The target was a DinB family protein from Chitinophaga.

Target sequence: MEADIRIAADSAISEMAGLLASCSQQQANQVPFAGSWTAAQVAEHIRMSVGGCVELLQGGAKPTTDRAPDAKVEDVKVFLNFDIKMQSPDFILPEDKEYDKDALVKEMENIRRGLNGALGGKDLTETLTDFDFPFLGQMTRLEVLHFATYHTLRHSHQLKKIIKTLRGVEV

Starting minibinder: MNFSEKKIDELLKKLEERAEKILSQGGLDEEEKETALRDFREFLGRKPFDRPVIVMLAFLMLDYIEVYVEYKKEKK

Backbone model:
């Protein structure tokens, strides 16, 4: 279980980095259709989100005594339901600017290593105490890893559609 | 993250407004809406995280909130 999610998290981030790397600098910064983020903006969103998770994973924690340490994973699986549509917000984080695609690919690899380092030697069954997720409450490191992984996979699905559109293959 | 203090203030305000909009769409009962919005607002002022980290985590929270609300609307 714990080893499986560490591998899945690593693979999800590597997949997104690979998708971005497959774009030219111009493609990575091209808006594919009105109202969409660019490929670089999607990747930067994930870089920042995983970066936030790395900070959380290193924070205060306590033993989990009130539930199974993976009890909330099922609730997080909603990210993998691609029939649910998400809207891009009107404002941008990441910024509305041109990104250096090669530098961003390297930053994705950096945050992947940062995530692996943040997990080293830590008990994944412990509950993190510094952050309350709406509806979910405090989560274990294991649950946060599932959250970050499933969120990344959802955005990789988005990124694949962007790339198909940029290539003119179809949408 | 290298945002100015002014930019961070703007983002935090927009994040709160976005949360209110999403949570008011329907699909949730009043207790769920009130609890989620209160928790989100409290987090936006939470220590010990640096403010740029709060912004990053708040975006992540909004992604989950949006998917959760849309899921609940489909169930009804």
């Amino acid at each position: 279980m714990e080893a499986d999610i560490r591998i899945a998290a690593d693979s999800a981030i590597s997949e997104m980095a690979g998708l971005l790397a497959s774009c030219s600098q111009q493609q990575a910064n091209q808006v594919p259709f009105a109202g969409s983020w660019t490929a670089a903006q999607v990747a930067e969103h994930i870089r920042m989100s995983v970066g936030g998770c790395v900070e959380l994973l290193q924070g205060g924690a306590k033993p989990t005594t009130d539930r199974a340490p993976d009890a909330k994973v099922e609730d997080v699986k909603v990210f993998l339901n691609f029939d649910i549509k998400m809207q891009s917000p009107d404002f941008i984080l990441p910024e509305d600017k041109e990104y250096d695609k090669d530098a961003l690919v390297k930053e994705m690899e950096n945050i992947r290593r940062g995530l692996n380092g943040a997990l080293g030697g830590k008990d994944l069954t412990e509950t993190l105490t510094d952050f309350d997720f709406p509806f979910l409450g405090q989560m274990t490191r294991l649950e946060v890893l599932h959250f970050a992984t499933y969120h990344t996979l959802r955005h990789s699905h988005q990124l694949k559609k962007i790339i198909k559109t940029l290539r003119g293959v179809e949408v | 993250m290298n945002f100015s203090e002014k930019k961070i203030d703007e983002l935090l305000k927009k994040l709160e407004e976005r949360a209110e909009k999403i949570l008011s769409q329907g699909g949730l009962d009043e207790e769920e809406k009130e609890t989620a919005l209160r928790d989100f607002r409290e987090f936006l002022g939470r220590k010990p995280f640096d403010r740029p980290v709060i912004v990053m985590l708040a975006f992540l929270m909004l992604d989950y909130i949006e998917v959760y609300v849309e899921y609940k609307k489909e169930k009804k």

Every structure and every effect on binding described here was predicted by computer, and none was measured.

The first variant changed binder leucine 60 to isoleucine and methionine 61 to alanine. Leu60 had touched target Phe147 and His151, and Met61 target Phe131 and Pro134. With these mutations, the complex was predicted to form about as readily, and the starting design remained the running best. Both replacements kept those partners, and Ile60 added target Ser49, suggesting some latitude in side-chain shape.

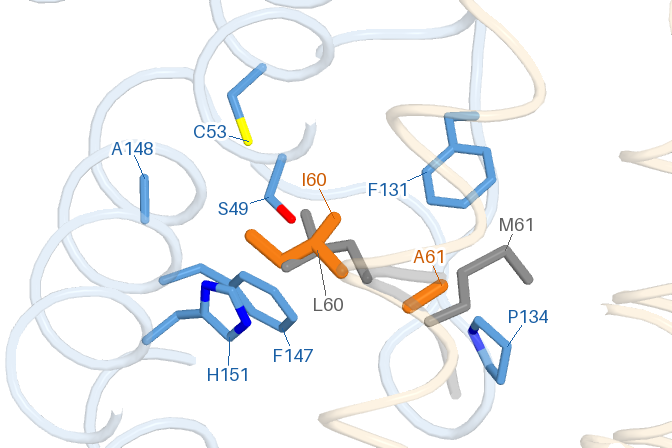
Leucine 60 to isoleucine and methionine 61 to alanine near target Phe131, Pro134, Phe147 and His151, with old side chains gray, new ones orange and target residues blue. Throughout, dashed lines are the polar contacts of just the one model drawn; the text goes by what most predictions agree on, which may be fewer bonds.

Next came binder lysine 14 to tyrosine and leucine 23 to isoleucine, where the first helix touched target Phe91 and Phe135, respectively. Probably, the pair left the binder holding on just as tightly. Tyr14 added a hydrogen bond to the target's Asp90 backbone, while Ile23 lost steady contact, so gain and loss may have cancelled.

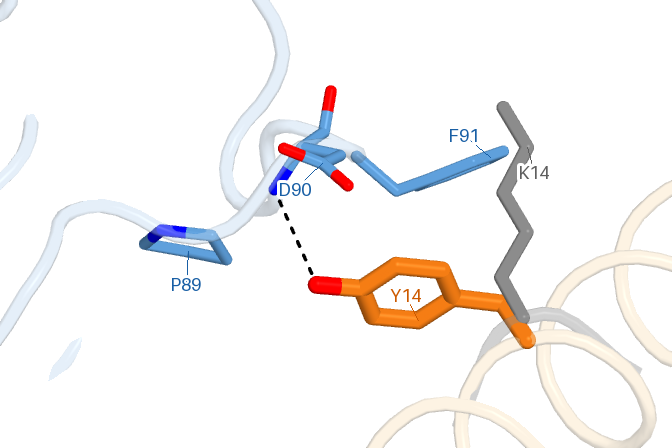
Lysine 14 to tyrosine beside target Asp90 and Phe91.

Binder lysine 14 to phenylalanine was paired with glutamate 66 to glutamine. Lys14 had rested on target Phe91, while Glu66 had touched target Met86 and hydrogen-bonded to the Gln87 backbone. Grafting these onto the running best left its predicted grip essentially unchanged. Phe14 shifted to target Ile92, and Gln66 kept only Met86, so that hydrogen bond seemed dispensable.

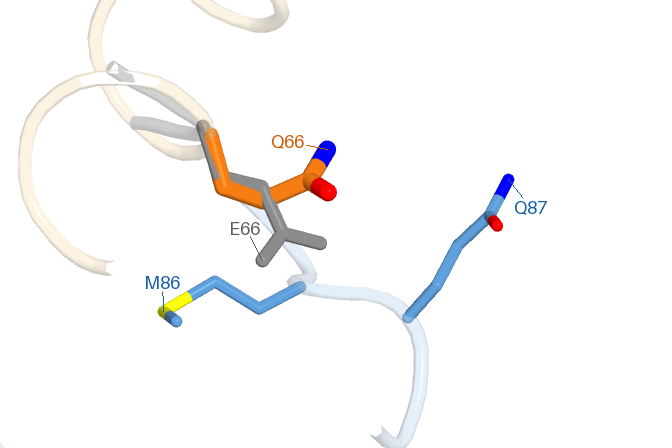
Glutamate 66 to glutamine beside target Met86 and Gln87.

Another variant changed binder phenylalanine 3 to aspartate and glutamate 70 to lysine, residues that had met target Leu93 and Glu95, and target Ile84, respectively. The complex was expected to form about as readily. Asp3 made no lasting contact, while Lys70 kept Ile84 and hydrogen-bonded to the target's Lys85 backbone. The long stems of glutamate and lysine may pack similarly despite their opposite charges.

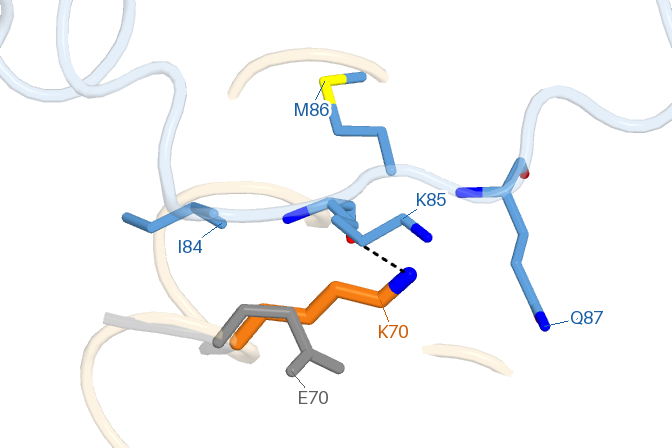
Glutamate 70 to lysine near target Ile84 and Lys85.

Binder arginine 18 to serine accompanied methionine 61 to leucine. Arg18 had lain against target Phe91, and Met61 against target Phe131 and Pro134. Predicted binding stayed about as tight. Both positions retained their partners, and Leu61 also reached target Phe133, apparently one hydrophobic side chain standing in for another.

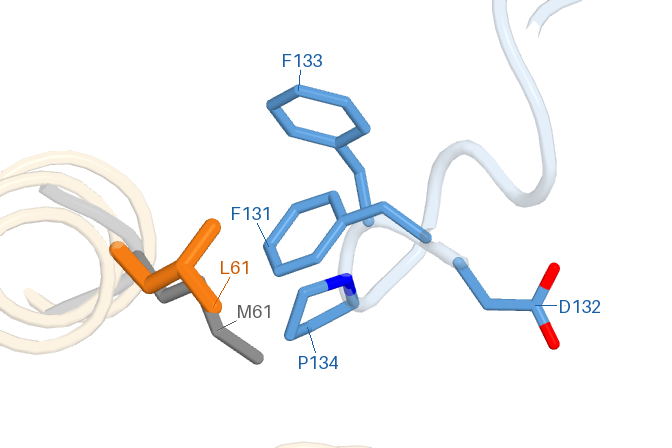
Methionine 61 to leucine beside target Phe131, Phe133 and Pro134.

Binder valine 67 to phenylalanine came with glutamate 70 to aspartate. Val67 had nestled among target Val78, Phe79, Ile84, Met86 and Arg154, and Glu70 had touched Ile84. Together they loosened the modelled grip and were dropped. Phe67 found no new partners, and the shorter Asp70 only grazed the target. Crowding at 67 or lost reach at 70 could explain the decline.

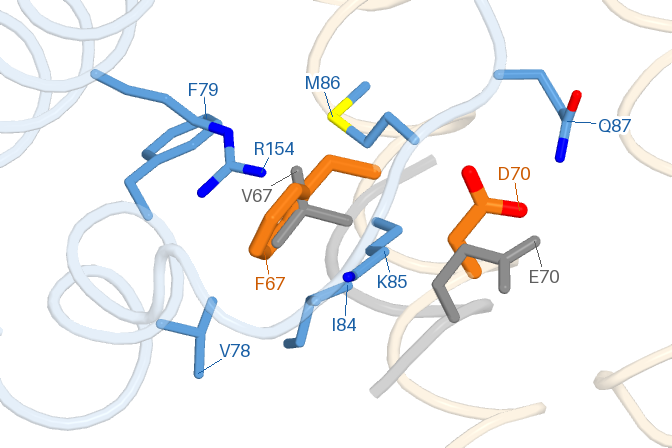
Valine 67 to phenylalanine and glutamate 70 to aspartate near target Val78, Phe79, Ile84 and Met86.

The next variant changed binder leucine 11 to lysine, glutamate 32 to leucine and tyrosine 64 to histidine. The first two had only brushed target Leu93 and Phe135, respectively. Tyr64 had packed against target Val78, Phe79, Phe135, Leu136 and Phe147 and hydrogen-bonded to the Asp75 backbone. The complex was predicted to form far less readily. Lys11 gained a salt bridge to target Glu95 and Leu32 stayed peripheral, but His64 lost Val78, Phe135 and Asp75 while bonding to the target's Pro134 backbone. A smaller, more polar ring may suit this hydrophobic pocket poorly, though lysine could also have disturbed the binder's first helix.

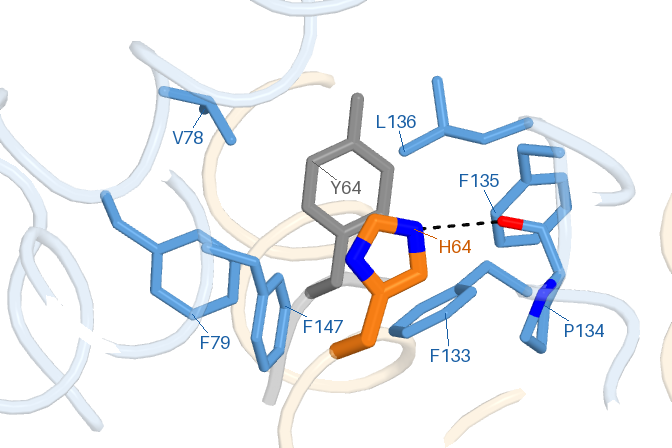
Tyrosine 64 to histidine among target Val78, Phe79, Pro134, Phe135 and Phe147.

Binder phenylalanine 3 to leucine, lysine 14 to valine and isoleucine 65 to arginine followed. Phe3 had touched target Leu93 and Glu95, Lys14 target Phe91, and Ile65 target Pro134 and Phe135. Probably, these left the binder attached far less tightly. No reliable arrangement of the complex emerged, so contacts could not be read. Since positions 3 and 14 had tolerated other mutations, a charge against the nonpolar Pro134 and Phe135 was the likeliest cause.

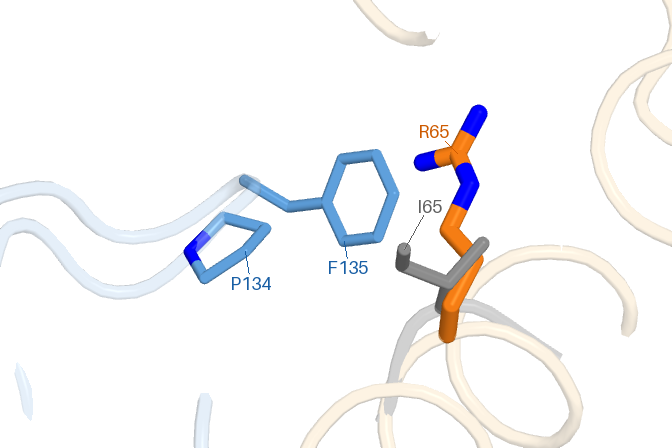
Isoleucine 65 to arginine beside target Pro134 and Phe135.

Binder proline 48 to asparagine was combined with glutamate 74 to methionine. Pro48 had skimmed target Asp130, and Glu74 target Asp83 and Ile84. Grafting them on improved the predicted grip, and this variant became the running best. Asn48 remained marginal, whereas Met74 packed against Ile84. Replacing an acid near Asp83 with a hydrophobic chain plausibly helped, although neither mutation was tested alone.

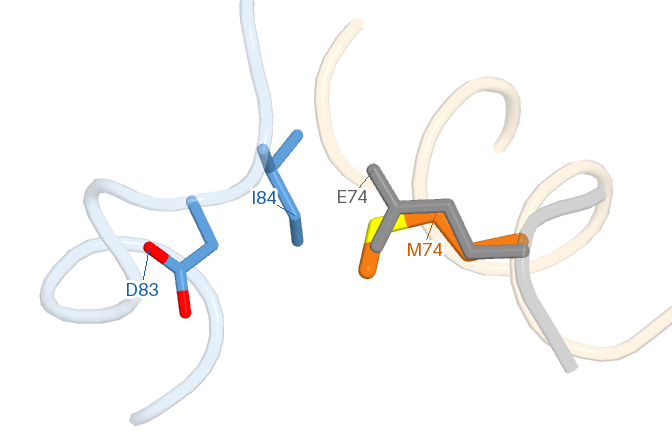
Glutamate 74 to methionine beside target Asp83 and Ile84.

On that background came binder arginine 18 to tryptophan, leucine 60 to glutamine and tyrosine 64 to phenylalanine. Arg18 had touched target Phe91, Leu60 target Ser49 and Phe147, and Tyr64 its hydrophobic pocket. The complex was expected to form about as readily, so the running best stood. Trp18 added target Pro89, Gln60 hydrogen-bonded to the Ser49 backbone, and Phe64 kept all of tyrosine's packing. The ring at 64 apparently mattered more than its hydroxyl.

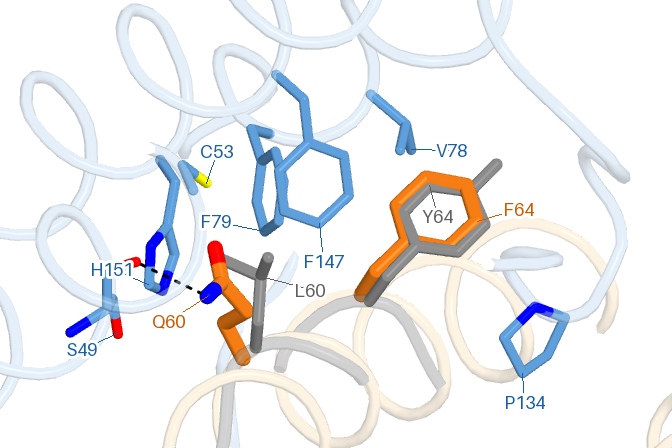
Tyrosine 64 to phenylalanine and leucine 60 to glutamine near target Ser49, Val78, Phe79 and Phe147.

Binder glutamate 32 to isoleucine, arginine 46 to lysine and glutamate 66 to tyrosine came next. Glu32 had grazed target Phe135, Arg46 had hydrogen-bonded to the target's Asp130 backbone, and Glu66 had engaged target Met86 and Gln87. Predicted binding remained about as tight. Ile32 packed against Phe135, Lys46 lost steady contact, and Tyr66 touched Gln87 and bonded to the target's Lys85 backbone, exchanges that may have balanced out.

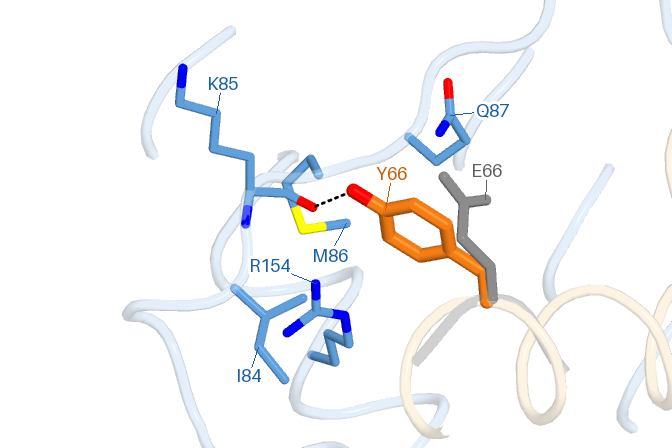
Glutamate 66 to tyrosine near target Lys85, Met86 and Gln87.

Another variant changed binder leucine 60 to arginine and glutamate 66 to arginine. Leu60 had met target Ser49 and Phe147, and Glu66 target Met86 and Gln87. The pair greatly loosened the modelled grip. Arg60 hydrogen-bonded to Ser49 and also pressed against target Cys53 and His151, while Arg66 had no stable partner. Position 60 had accepted neutral glutamine, so burying a long, charged chain there may have been costly, though Arg66 could share the blame.

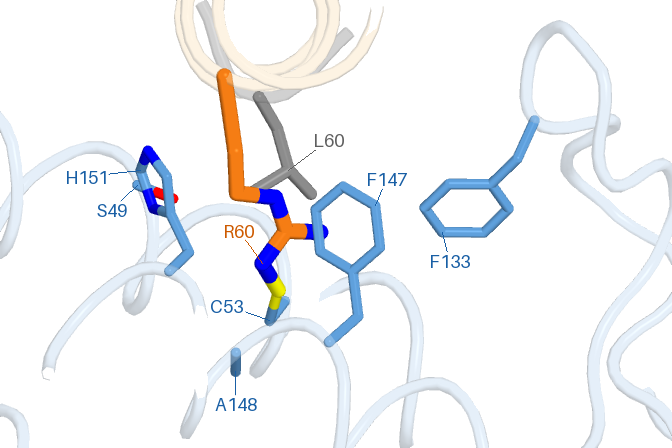
Leucine 60 to arginine among target Ser49, Cys53, Phe147 and His151.

Binder arginine 18 to leucine joined tyrosine 68 to glycine and tyrosine 71 to phenylalanine. Arg18 had touched target Phe91, Tyr68 target Phe135, and Tyr71 target Val78 and Ile84. The complex was predicted to form less readily. Leu18 added target Pro89 and Phe71 kept its partners, but Gly68 lost Phe135. Glycine was the likely liability, since it removed an aromatic contact and tends to destabilize helices.

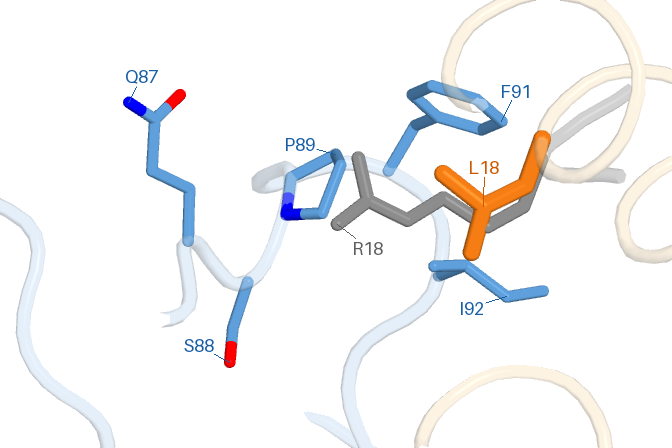
Arginine 18 to leucine near target Pro89 and Phe91.

Binder leucine 28 to alanine was tried with leucine 57 to isoleucine. Leu28 had touched target Phe135, and Leu57 target Gly52, Leu56 and Phe131. Probably, the binder held on just as tightly. Ala28 still reached Phe135, and Ile57 gave up only Phe131, suggesting that enough hydrophobic packing survived.

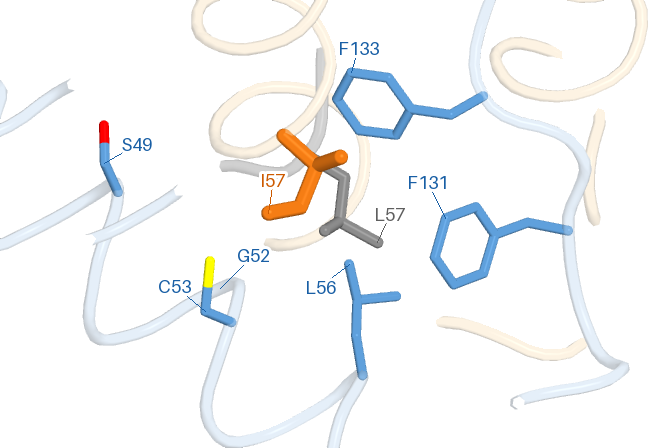
Leucine 57 to isoleucine near target Gly52, Leu56 and Phe131.

Next were binder glycine 26 to serine, in a loop with no steady target contact, and phenylalanine 43 to alanine, against target Phe131. Grafting these on improved the predicted grip, and both entered the running best. Ser26 stayed clear of the target and Ala43 still touched Phe131, while binder Leu23 and Glu32 now met target Phe135, and binder Phe40 met target Pro134. Removing bulk may have let the second helix settle closer, although the serine might also have contributed.

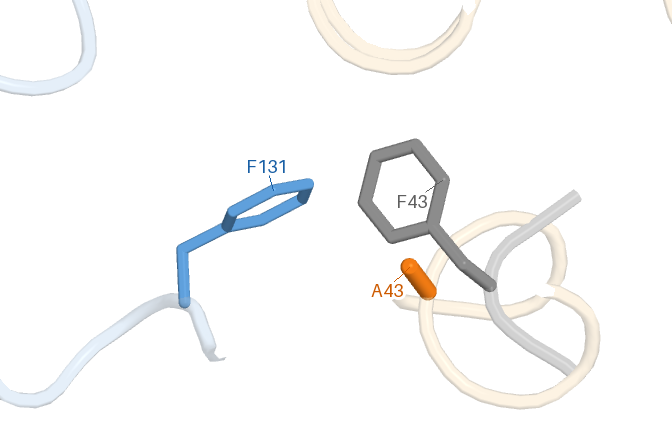
Phenylalanine 43 to alanine beside target Phe131.

Binder asparagine 48 to arginine was then paired with isoleucine 65 to tryptophan. Asn48 had by now hydrogen-bonded to the target's Asp130 backbone, and Ile65 lay against target Pro134 and Phe135. The complex was expected to form less readily. Arg48 made a salt bridge with Asp130 and Trp65 kept both partners, but the contacts just gained by binder Leu23, Glu32 and Phe40 vanished. The bulky tryptophan may have wedged those residues away from the target loop.

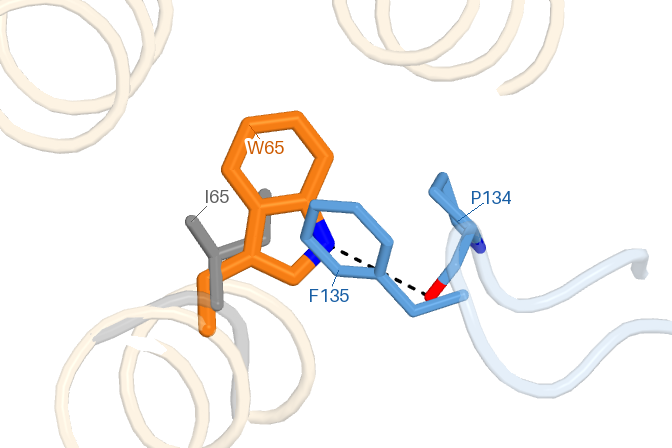
Isoleucine 65 to tryptophan beside target Pro134 and Phe135.

Binder methionine 1 to serine came with proline 52 to leucine and valine 53 to threonine. Met1 had touched target Arg47 and Met48, Pro52 had no regular partner, and Val53 had rested on target Glu55. Predicted binding became tighter, and all three mutations were kept. Ser1 let go of the target, Leu52 packed against Met48, and Thr53 touched target Gly52 and hydrogen-bonded to Glu55, as did the backbone of binder Asp50. A hydrophobic partner for the methionine and a hydroxyl for the glutamate plausibly suited this surface, though their contributions were not separated.

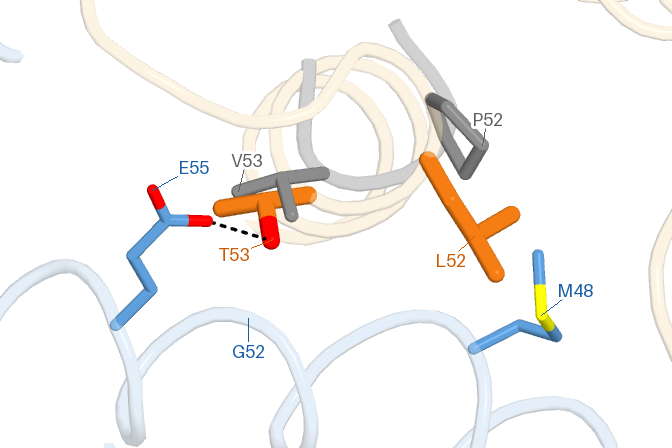
Valine 53 to threonine and proline 52 to leucine near target Met48, Gly52 and Glu55.

This variant was the overall best, with a confidently modelled interface and far better predicted binding than the start. It carried Ser1, Ser26, Ala43, Asn48, Leu52, Thr53 and Met74.

Final minibinder: SNFSEKKIDELLKKLEERAEKILSQSGLDEEEKETALRDFREALGRKNFDRLTIVMLAFLMLDYIEVYVEYKKMKK

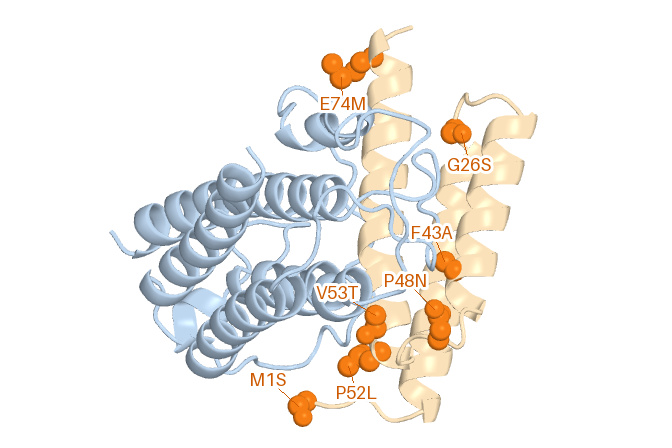
The final complex, with the target pale blue, the binder pale orange and side chains that differ from the start as orange spheres.

The predictions favored an interface carried by the binder's third helix. They favored tyrosine or phenylalanine at binder position 64, in the pocket around target Phe79 and Phe147, and an uncharged residue of moderate size at 60. Compact Val67 suited target Val78, Phe79 and Ile84, while Ile65 and Tyr68 covered target Phe135. Binder Asp63 hydrogen-bonded to target His45, His151 and His155 in both the first and final designs, though it was never mutated.

At the edges, the predictions favored binder designs with a small residue at 43, leucine at 52 against target Met48, threonine at 53 beside target Glu55, and methionine at 74 against target Ile84. Binder positions 14, 18 and 61 appeared permissive. The predictions argued against arginine at 60 or 65, extra bulk at 65 or 67, histidine at 64 and glycine at 68, even when a new salt bridge or hydrogen bond came along. Because mutations always arrived in groups, each preference remained an inference.